# Mutating a minibinder against human Mucin-6

The target is human Mucin-6 (MUC6).

Target sequence: GHCSLEGGSFVTTFDARPYRFHGTCTYILLQSPQLPEDGALMAVYDKSGVSHSETSLVAVVYLSRQDKIVISQDEVVTNNGEAKWLPYKTRNITVFRQTSTHLQMATSFGLELVVQLRPIFQAYVTVGPQFRGQTRGLCGNFNGDTTDDFTTSMGIAEGTASLFVDSWRAGNCPAALERETDPCS

Starting binder: DIREEVKKLLEEARKLIEEAKKAGDLEAVRLLFEAVWTLFEALKTGDPEKISEALLKVSEALIEAAEKLGDPEAVEKLLEAQELLRKALEENNPELIKEAIKLIKEAAELLG

In silico complex, binder last:
């Protein structure tokens, strides 16, 4: 399964459902019982310098009971707040520089993250087949059916991306949310 | 009966999720989202064993929050609830599940 976070807050789910949103928050990208130690992948979005209503990805966070790995657009990788030299290994996770512009987080539990640092900060999530039907968050539920990919954090399938994305906010976000209009969309 | 008590617990969990967001506590938000999802899925099955397992996960999430806040009364209630849930799983006793839910709700109210 493949999920992508590209450009001006464009997301393509594990079931290939594309959508766009405008938000400045930390969001739950992926949770699954297949992630050890209650792991979650999170995406951090902030206002872009191009348009006042546009937002873009600025960091990806892997958070579990043992680790808080942050890969940010400033090209620094931290775990639990401490900067790490690459390649960086834990028991189950390796973070390394794939190319001069790409970092990769490989895991023993079927999650793979590739982060493009330049020219635009983007992220690509790959999960193994054991995750099928067992994911939730902005990357959808990976069940082969796009009609319920917009399932909220309270288990409700929505028809609009904005309500779905809003339900997956995990941070203290300003009241000005993804419903602000973007004249370019 | 158990279904209605779980619904009341889910409302308390929803309030705690919003409080954790306001506090910037990503750890708490992550654990609460996973616990709520697990509990919703368990309710769909109607299976007391799955409901008990989900409530154990809710209790774990709330213990993490209670320890950060330094609320030993909430921690004690949650540990007691976990013991009741483990016993309910061993004995197939749904009354122990109901009692555990009450303790979890009381702990959630202390934390909110």
């Amino acid at each position: 399964g493949h999920c992508s976070l590209e450009g001006g807050s464009f997301v393509t789910t594990f079931d290939a459902r594309p959508y766009r949103f405008h938000g400045t928050c930390t969001y739950i990208l992926l949770q699954s019982p297949q992630l050890p130690e209650d792991g979650a992948l999170m995406a951090v979005y902030d206002k872009s310098g191009v348009s006042h209503s546009e937002t873009s990805l600025v960091a990806v966070v892997y958070l579990s009971r043992q680790d808080k790995i942050v890969i940010s657009q400033d090209e620094v990788v931290t775990n639990n707040g401490e900067a790490k030299w690459l390649p960086y290994k834990t028991r189950n996770i390796t973070v390394f520089r794939q190319t001069s512009t790409h970092l990769q987080m490989a895991t023993s539990f079927g999650l793979e993250l590739v982060v493009q640092l330049r020219p635009i900060f983007q992220a690509y999530v790959t999960v193994g087949p054991q995750f099928r039907g067992q994911t939730r968050g902005l990357c959808g539920n990976f069940n082969g059916d796009t009609t319920d990919d917009f399932t909220t954090s309270m288990g409700i399938a929505e028809g609009t991306a904005s309500l779905f994305v809003d339900s997956w906010r995990a941070g203290n976000c300003p009241a000005a949310l993804e419903r602000e209009t973007d004249p370019c969309s | 009966d158990i279904r209605e008590e779980v619904k009341k617990l889910l409302e308390e969990a929803r309030k705690l999720i919003e409080e954790a967001k306001k506090a910037g506590d990503l750890e708490a938000v992550r654990l609460l989202f996973e616990a709520v999802w697990t509990l919703f899925e368990a309710l769909k099955t109607g299976d007391p064993e799955k409901i008990s397992e989900a409530l154990l996960k809710v209790s774990e999430a709330l213990i993490e929050a209670a320890e950060k806040l330094g609320d030993p009364e909430a921690v004690e209630k949650l540990l007691e609830a976990q013991e009741l849930l483990r016993k309910a799983l061993e004995e197939n006793n749904p009354e122990l599940i109901k009692e555990a839910i009450k303790l979890i709700k009381e702990a959630a109210e202390l934390l909110g």

Every structure and binding effect described here is a computational prediction, not a measurement.

## Round 1: threonine in place of Glu34, isoleucine in place of Phe40

On the binder's second helix, Glu34 lies against the target's like-charged Asp38, and Phe40 against its Met154. Can I order this variant without worrying about losing binding?

Result: Yes, predicted binding improves greatly, and this becomes the baseline. Thr34 hydrogen-bonds to target Gln31, Ile40 still meets Met154, and binder Trp37 gains contact with target Gln31 and Thr135. Less charge repulsion or a better fit at Met154 could be responsible.

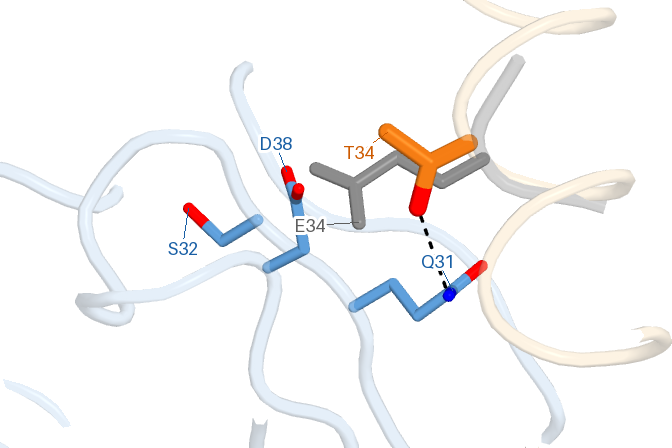
Threonine (orange, new) in place of Glu34 (gray, old), with target Gln31, Ser32 and Asp38 in blue. Dashes in these pictures mark polar contacts in a single prediction; the text counts only contacts that most of the models share.

## Round 2: tyrosine in place of Lys21, tryptophan in place of Glu27, lysine in place of Arg30, valine in place of Ile40

Binder Lys21 hydrogen-bonds to the target backbone at Arg169, as Arg30 does at Glu37 and Asp38. Glu27 touches target Leu63, and Ile40 target Met154. In the model, do these mutations tighten or loosen the complex?

Result: Neither; modelled binding is about the same, and the baseline stays. Trp27 spreads across more of the target and Lys30 forms a salt bridge with target Asp38, but Val40 hardly reaches Met154. Gains and losses may cancel.

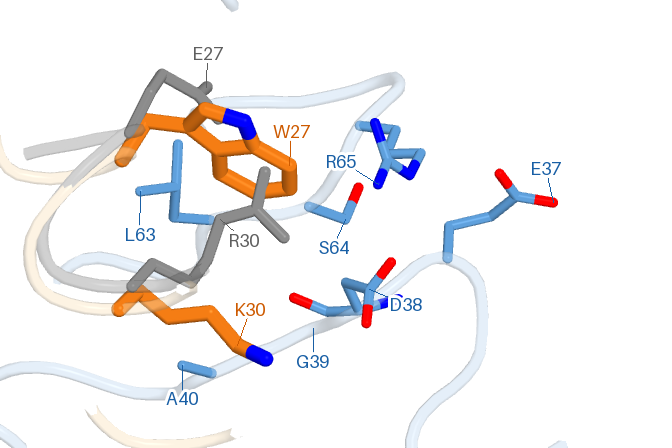
Lysine in place of Arg30 and tryptophan in place of Glu27, with target Asp38, Leu63 and Arg65.

## Round 3: methionine in place of Leu10, tyrosine in place of Leu26, phenylalanine in place of Arg30, glutamine in place of Trp37

Binder Leu10 grazes target Met154, and Leu26 rests on target Met42 and Ala170. Arg30 bonds to the target backbone, while Trp37 covers the target loops around Pro33 and Thr135. Should I expect these mutations to leave binding intact, or change it?

Result: Change it, much for the worse in the prediction, so none is kept. No reliable pose emerges, leaving the cause uncertain. Losing Arg30's hydrogen bonds and Trp37's broad ring plausibly contributes.

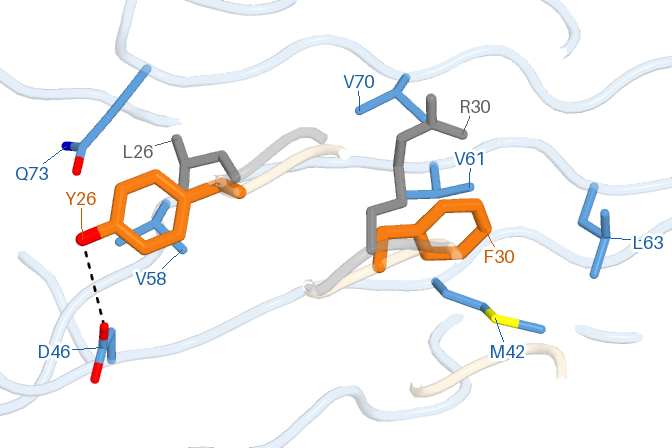
Phenylalanine in place of Arg30 and tyrosine in place of Leu26, with the old binder overlaid on the new pose near target Met42, Val61 and Leu63.

## Round 4: arginine in place of Lys22, glutamate in place of Thr34

Lys22, on the binder's first helix, brushes target Asn172, and Thr34 hydrogen-bonds to target Gln31. What happens to binding in this variant?

Result: Predicted binding stays put, as does the baseline. Arg22's backbone bonds to Asn172, and Glu34 returns beside target Asp38. That glutamate is tolerated hints that Ile40 matters more in round 1, although Arg22 could be compensating.

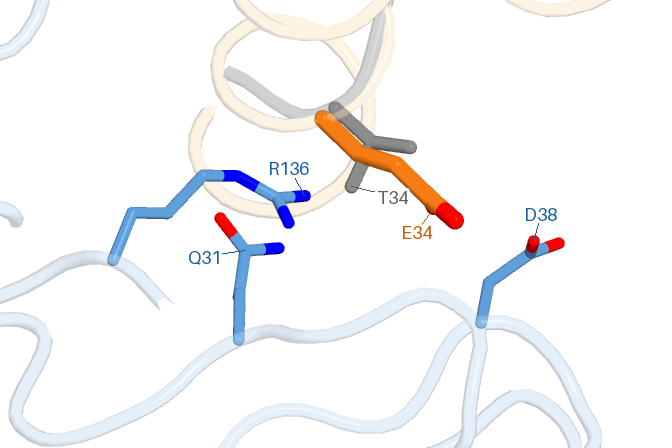
Glutamate in place of Thr34, with target Gln31, Asp38 and Arg136.

## Round 5: isoleucine in place of Leu10, asparagine in place of Glu27, glutamine in place of Thr34, leucine in place of Val58

Binder Leu10, Glu27 and Thr34 lie by target Met154, Leu63 and Gln31, respectively. Val58, on the third helix, makes no lasting target contact. Should this be considered a gain-of-binding variant?

Result: Yes, it is predicted to gain binding and becomes the baseline. Ile10 and Asn27 keep similar contacts, Gln34 gives up the Gln31 hydrogen bond, and Leu58 stays off the interface. Binder Glu41 gains a salt bridge with target Arg136, so the benefit may be indirect; no single mutation can be credited.

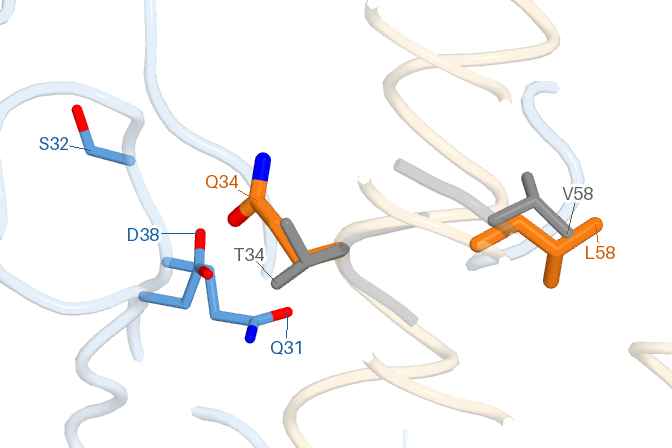
Glutamine in place of Thr34 and leucine in place of Val58, with target Gln31, Ser32 and Asp38.

## Round 6: leucine in place of Glu18, glutamine in place of Asn27

Binder Glu18 just reaches target Arg169, and Asn27 leans on target Leu63. Can I order this pair without worrying about losing binding?

Result: No, predicted binding drops slightly, and the baseline stands. Gln27 adds a hydrogen bond to the backbone of target Ser64, but Leu18 has no stable partner. Removing a negative charge near Arg169 may be the cost.

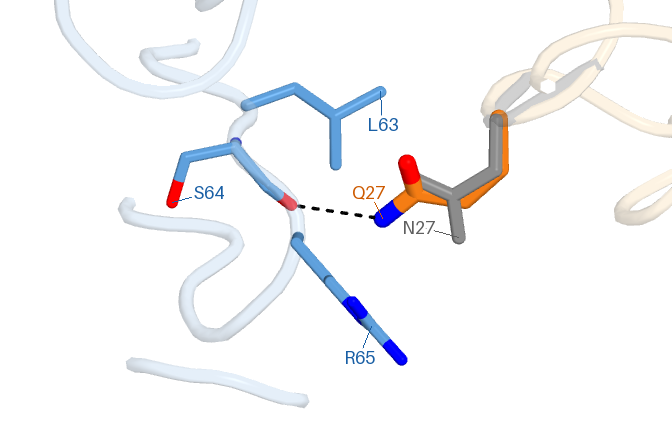
Glutamine in place of Asn27, with target Leu63, Ser64 and Arg65.

## Round 7: isoleucine in place of Leu26, glutamine in place of Asn27

Binder Leu26 contacts target Met42 and Ala170, and Asn27 target Leu63. In the model, does this pair tighten or loosen the complex?

Result: It loosens the modelled complex slightly and is dropped. Gln27 again bonds to target Ser64, while Ile26 trades Ala170 for Leu63. Branching nearer the backbone may suit this spot less well.

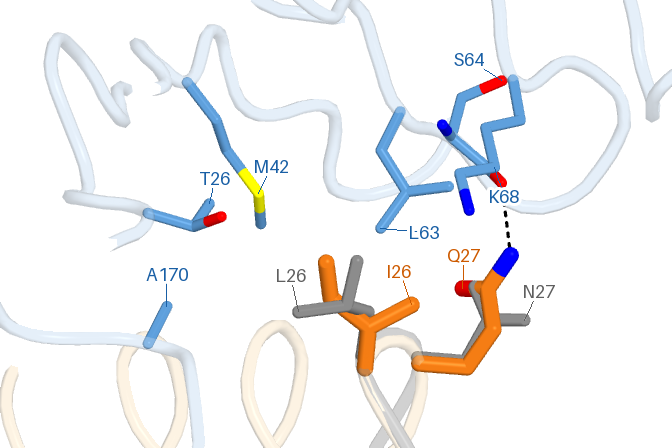
Isoleucine in place of Leu26 and glutamine in place of Asn27, with target Met42, Leu63, Ser64 and Ala170.

## Round 8: methionine in place of Arg14, glutamine in place of Asn27

Arg14, on the binder's first helix, rests against target Met154, and Asn27 against target Leu63. Should I expect these mutations to leave binding intact, or change it?

Result: Leave it intact, by the prediction, with no new baseline. Met14 keeps the Met154 contact, which suggests it needs no charge. Gln27 bonds to target Ser64, while binder Glu60 loses its salt bridge with target Arg65.

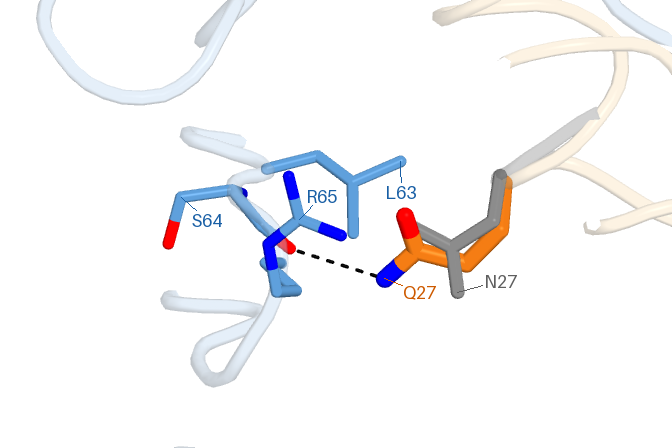
Glutamine in place of Asn27, beside target Leu63, Ser64 and Arg65.

## Round 9: glutamine in place of Asn27, phenylalanine in place of Val36

Binder Asn27 meets target Leu63, and Val36, further along the second helix, meets target Met154. What happens to binding in this variant?

Result: It is expected to stay put, and neither mutation is kept. Phe36 finds no partner beyond Met154. Gln27's bond to target Ser64 may be offset by binder Glu41 losing its bridge to target Arg136.

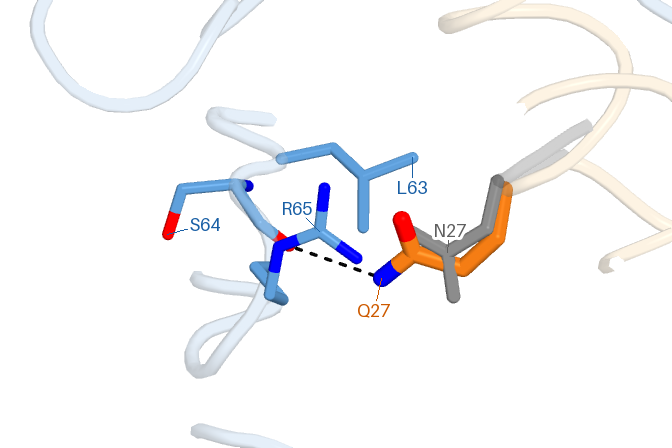
Glutamine in place of Asn27, near target Leu63, Ser64 and Arg65.

## Round 10: alanine in place of Lys105

Lys105, on the binder's fifth helix, has no consistent target contact. Should this be considered a gain-of-binding variant?

Result: No, the computed effect is neutral, and the baseline remains. Despite some added contacts elsewhere, Ala105 is also off the interface, which probably explains the outcome.

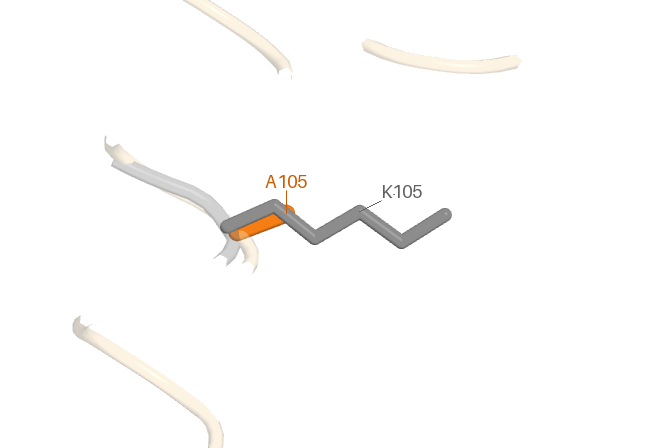
Alanine in place of Lys105, with no target residue near enough to draw.

## Round 11: serine in place of Ala13, arginine in place of Lys21, glutamine in place of Asn27

Binder Ala13 sits off the interface, Lys21 bonds to the backbone of target Arg169, and Asn27 touches target Leu63. Can I order this variant without worrying about losing binding?

Result: Yes, predicted binding improves, making this the baseline. Arg21 bonds to the target backbone at both Ser167 and Arg169, Gln27 does so at Ser64, and binder Glu18 forms a salt bridge with Arg169. Arginine's forked tip may hold this loop better than lysine can, though its effect is not isolated.

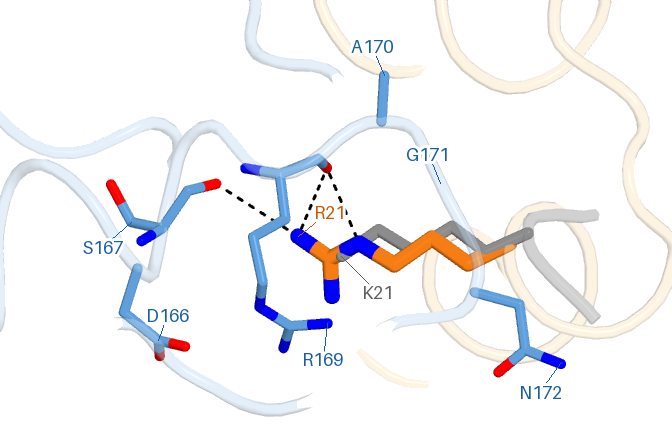
Arginine in place of Lys21, with target Ser167, Arg169 and Gly171.

## Round 12: alanine in place of Ser13, valine in place of Ile17, lysine in place of Arg21

Of these first-helix residues, only Arg21 steadily engages the target, at Ser167, Arg169 and Gly171. In the model, do the mutations tighten or loosen the complex?

Result: They loosen the modelled complex and are dropped. Lys21 lacks the Ser167 bond, binder Glu18 loses its salt bridge, and binder Val36 leaves target Met154. A poorer hold around Arg169 is a likely contributor.

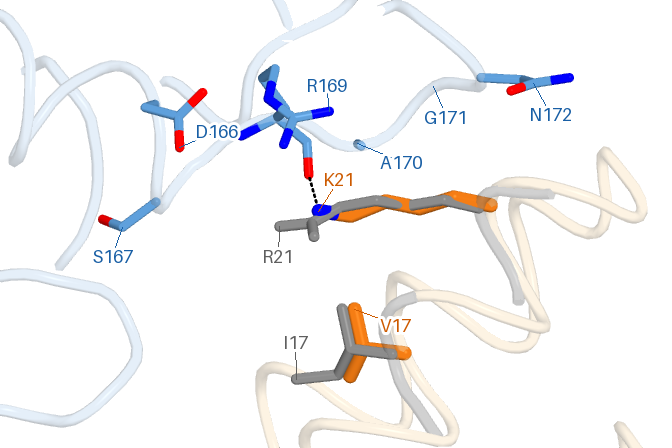
Lysine in place of Arg21 and valine in place of Ile17, with target Ser167, Arg169 and Ala170.

## Round 13: alanine in place of Ser13, lysine in place of Arg21, leucine in place of Val36

Binder Ser13 has no regular partner, Arg21 bonds to target Ser167 and Arg169, and Val36 touches target Met154. Should I expect these mutations to leave binding intact, or change it?

Result: Change it, with a slight predicted loss, so the baseline holds. The Ser167 bond and binder Glu18's bridge disappear again. Leu36 reaches target Ser153 as well as Met154, perhaps softening the loss.

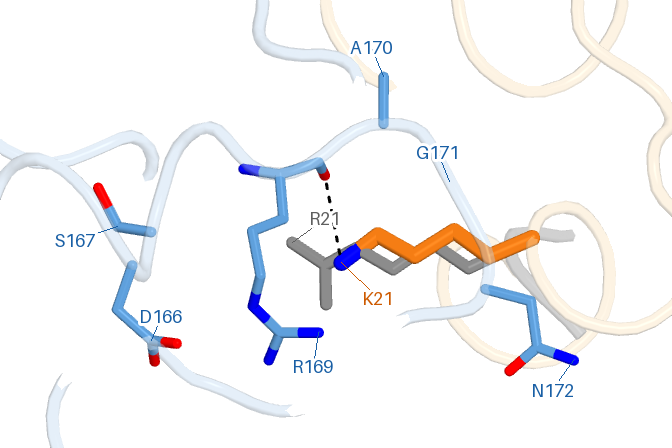
Lysine in place of Arg21, with target Ser167, Arg169 and Gly171.

## Round 14: alanine in place of Ser13, lysine in place of Arg21, threonine in place of Gln27

Binder Ser13 lies off the interface, Arg21 holds target Ser167 and Arg169, and Gln27 meets target Leu63 and Ser64. What happens to binding in this variant?

Result: Predicted binding goes down, and the baseline is retained. Lys21 again misses Ser167, and binder Glu18's bridge breaks. The shorter Thr27 loses Ser64 and only skims Leu63, so both patches probably suffer.

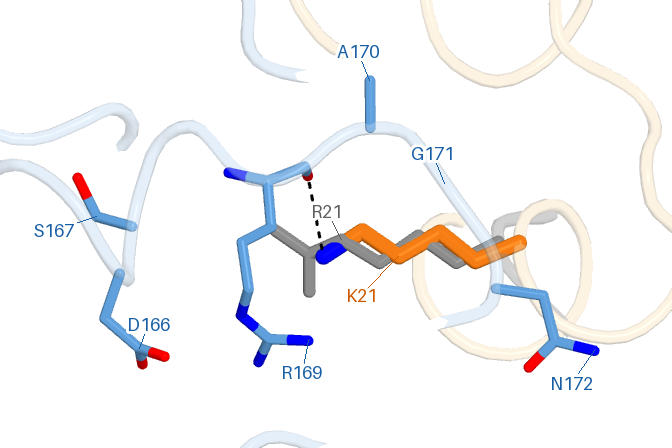
Lysine in place of Arg21, near target Ser167, Arg169 and Ala170.

## What the predictions favor against MUC6

The best design comes from round 11 and is predicted to bind far better than the start. It carries Ile10, Ser13, Arg21, Gln27, Gln34, Ile40 and Leu58.

Final binder: DIREEVKKLIEESRKLIEEARKAGDLQAVRLLFQAVWTLIEALKTGDPEKISEALLKLSEALIEAAEKLGDPEAVEKLLEAQELLRKALEENNPELIKEAIKLIKEAAELLG

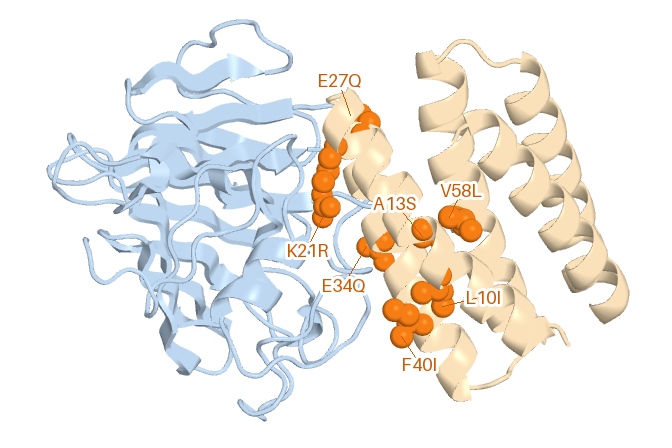
The final complex, with the target pale blue, the binder pale orange and the mutated side chains as orange spheres.

The binder's second helix carries most of the modelled interface. The predictions favor leucine at 26 against target Met42 and Ala170, and aliphatic side chains at 36 and 40 around target Met154. They retain aromatic Phe33, never varied, against target Ile28 and Trp168, and Trp37 across the target's Pro33 and Thr135 loops.

Around this core, they favor long hydrogen-bond donors that reach the target backbone: Arg21, Arg30 and Gln27, although Gln27 accompanies a gain only alongside Ser13 and Arg21. Binder Glu18, Glu41 and Glu60 pair with target Arg169, Arg136 and Arg65, and binder Lys57 with target Asp38.

The predictions disfavor reverting binder positions 13 and 21 together, and especially replacing 10, 26, 30 and 37 as in round 3. Leucine at 18, isoleucine at 26 and threonine at 27 also warrant caution, though each appears only with other mutations.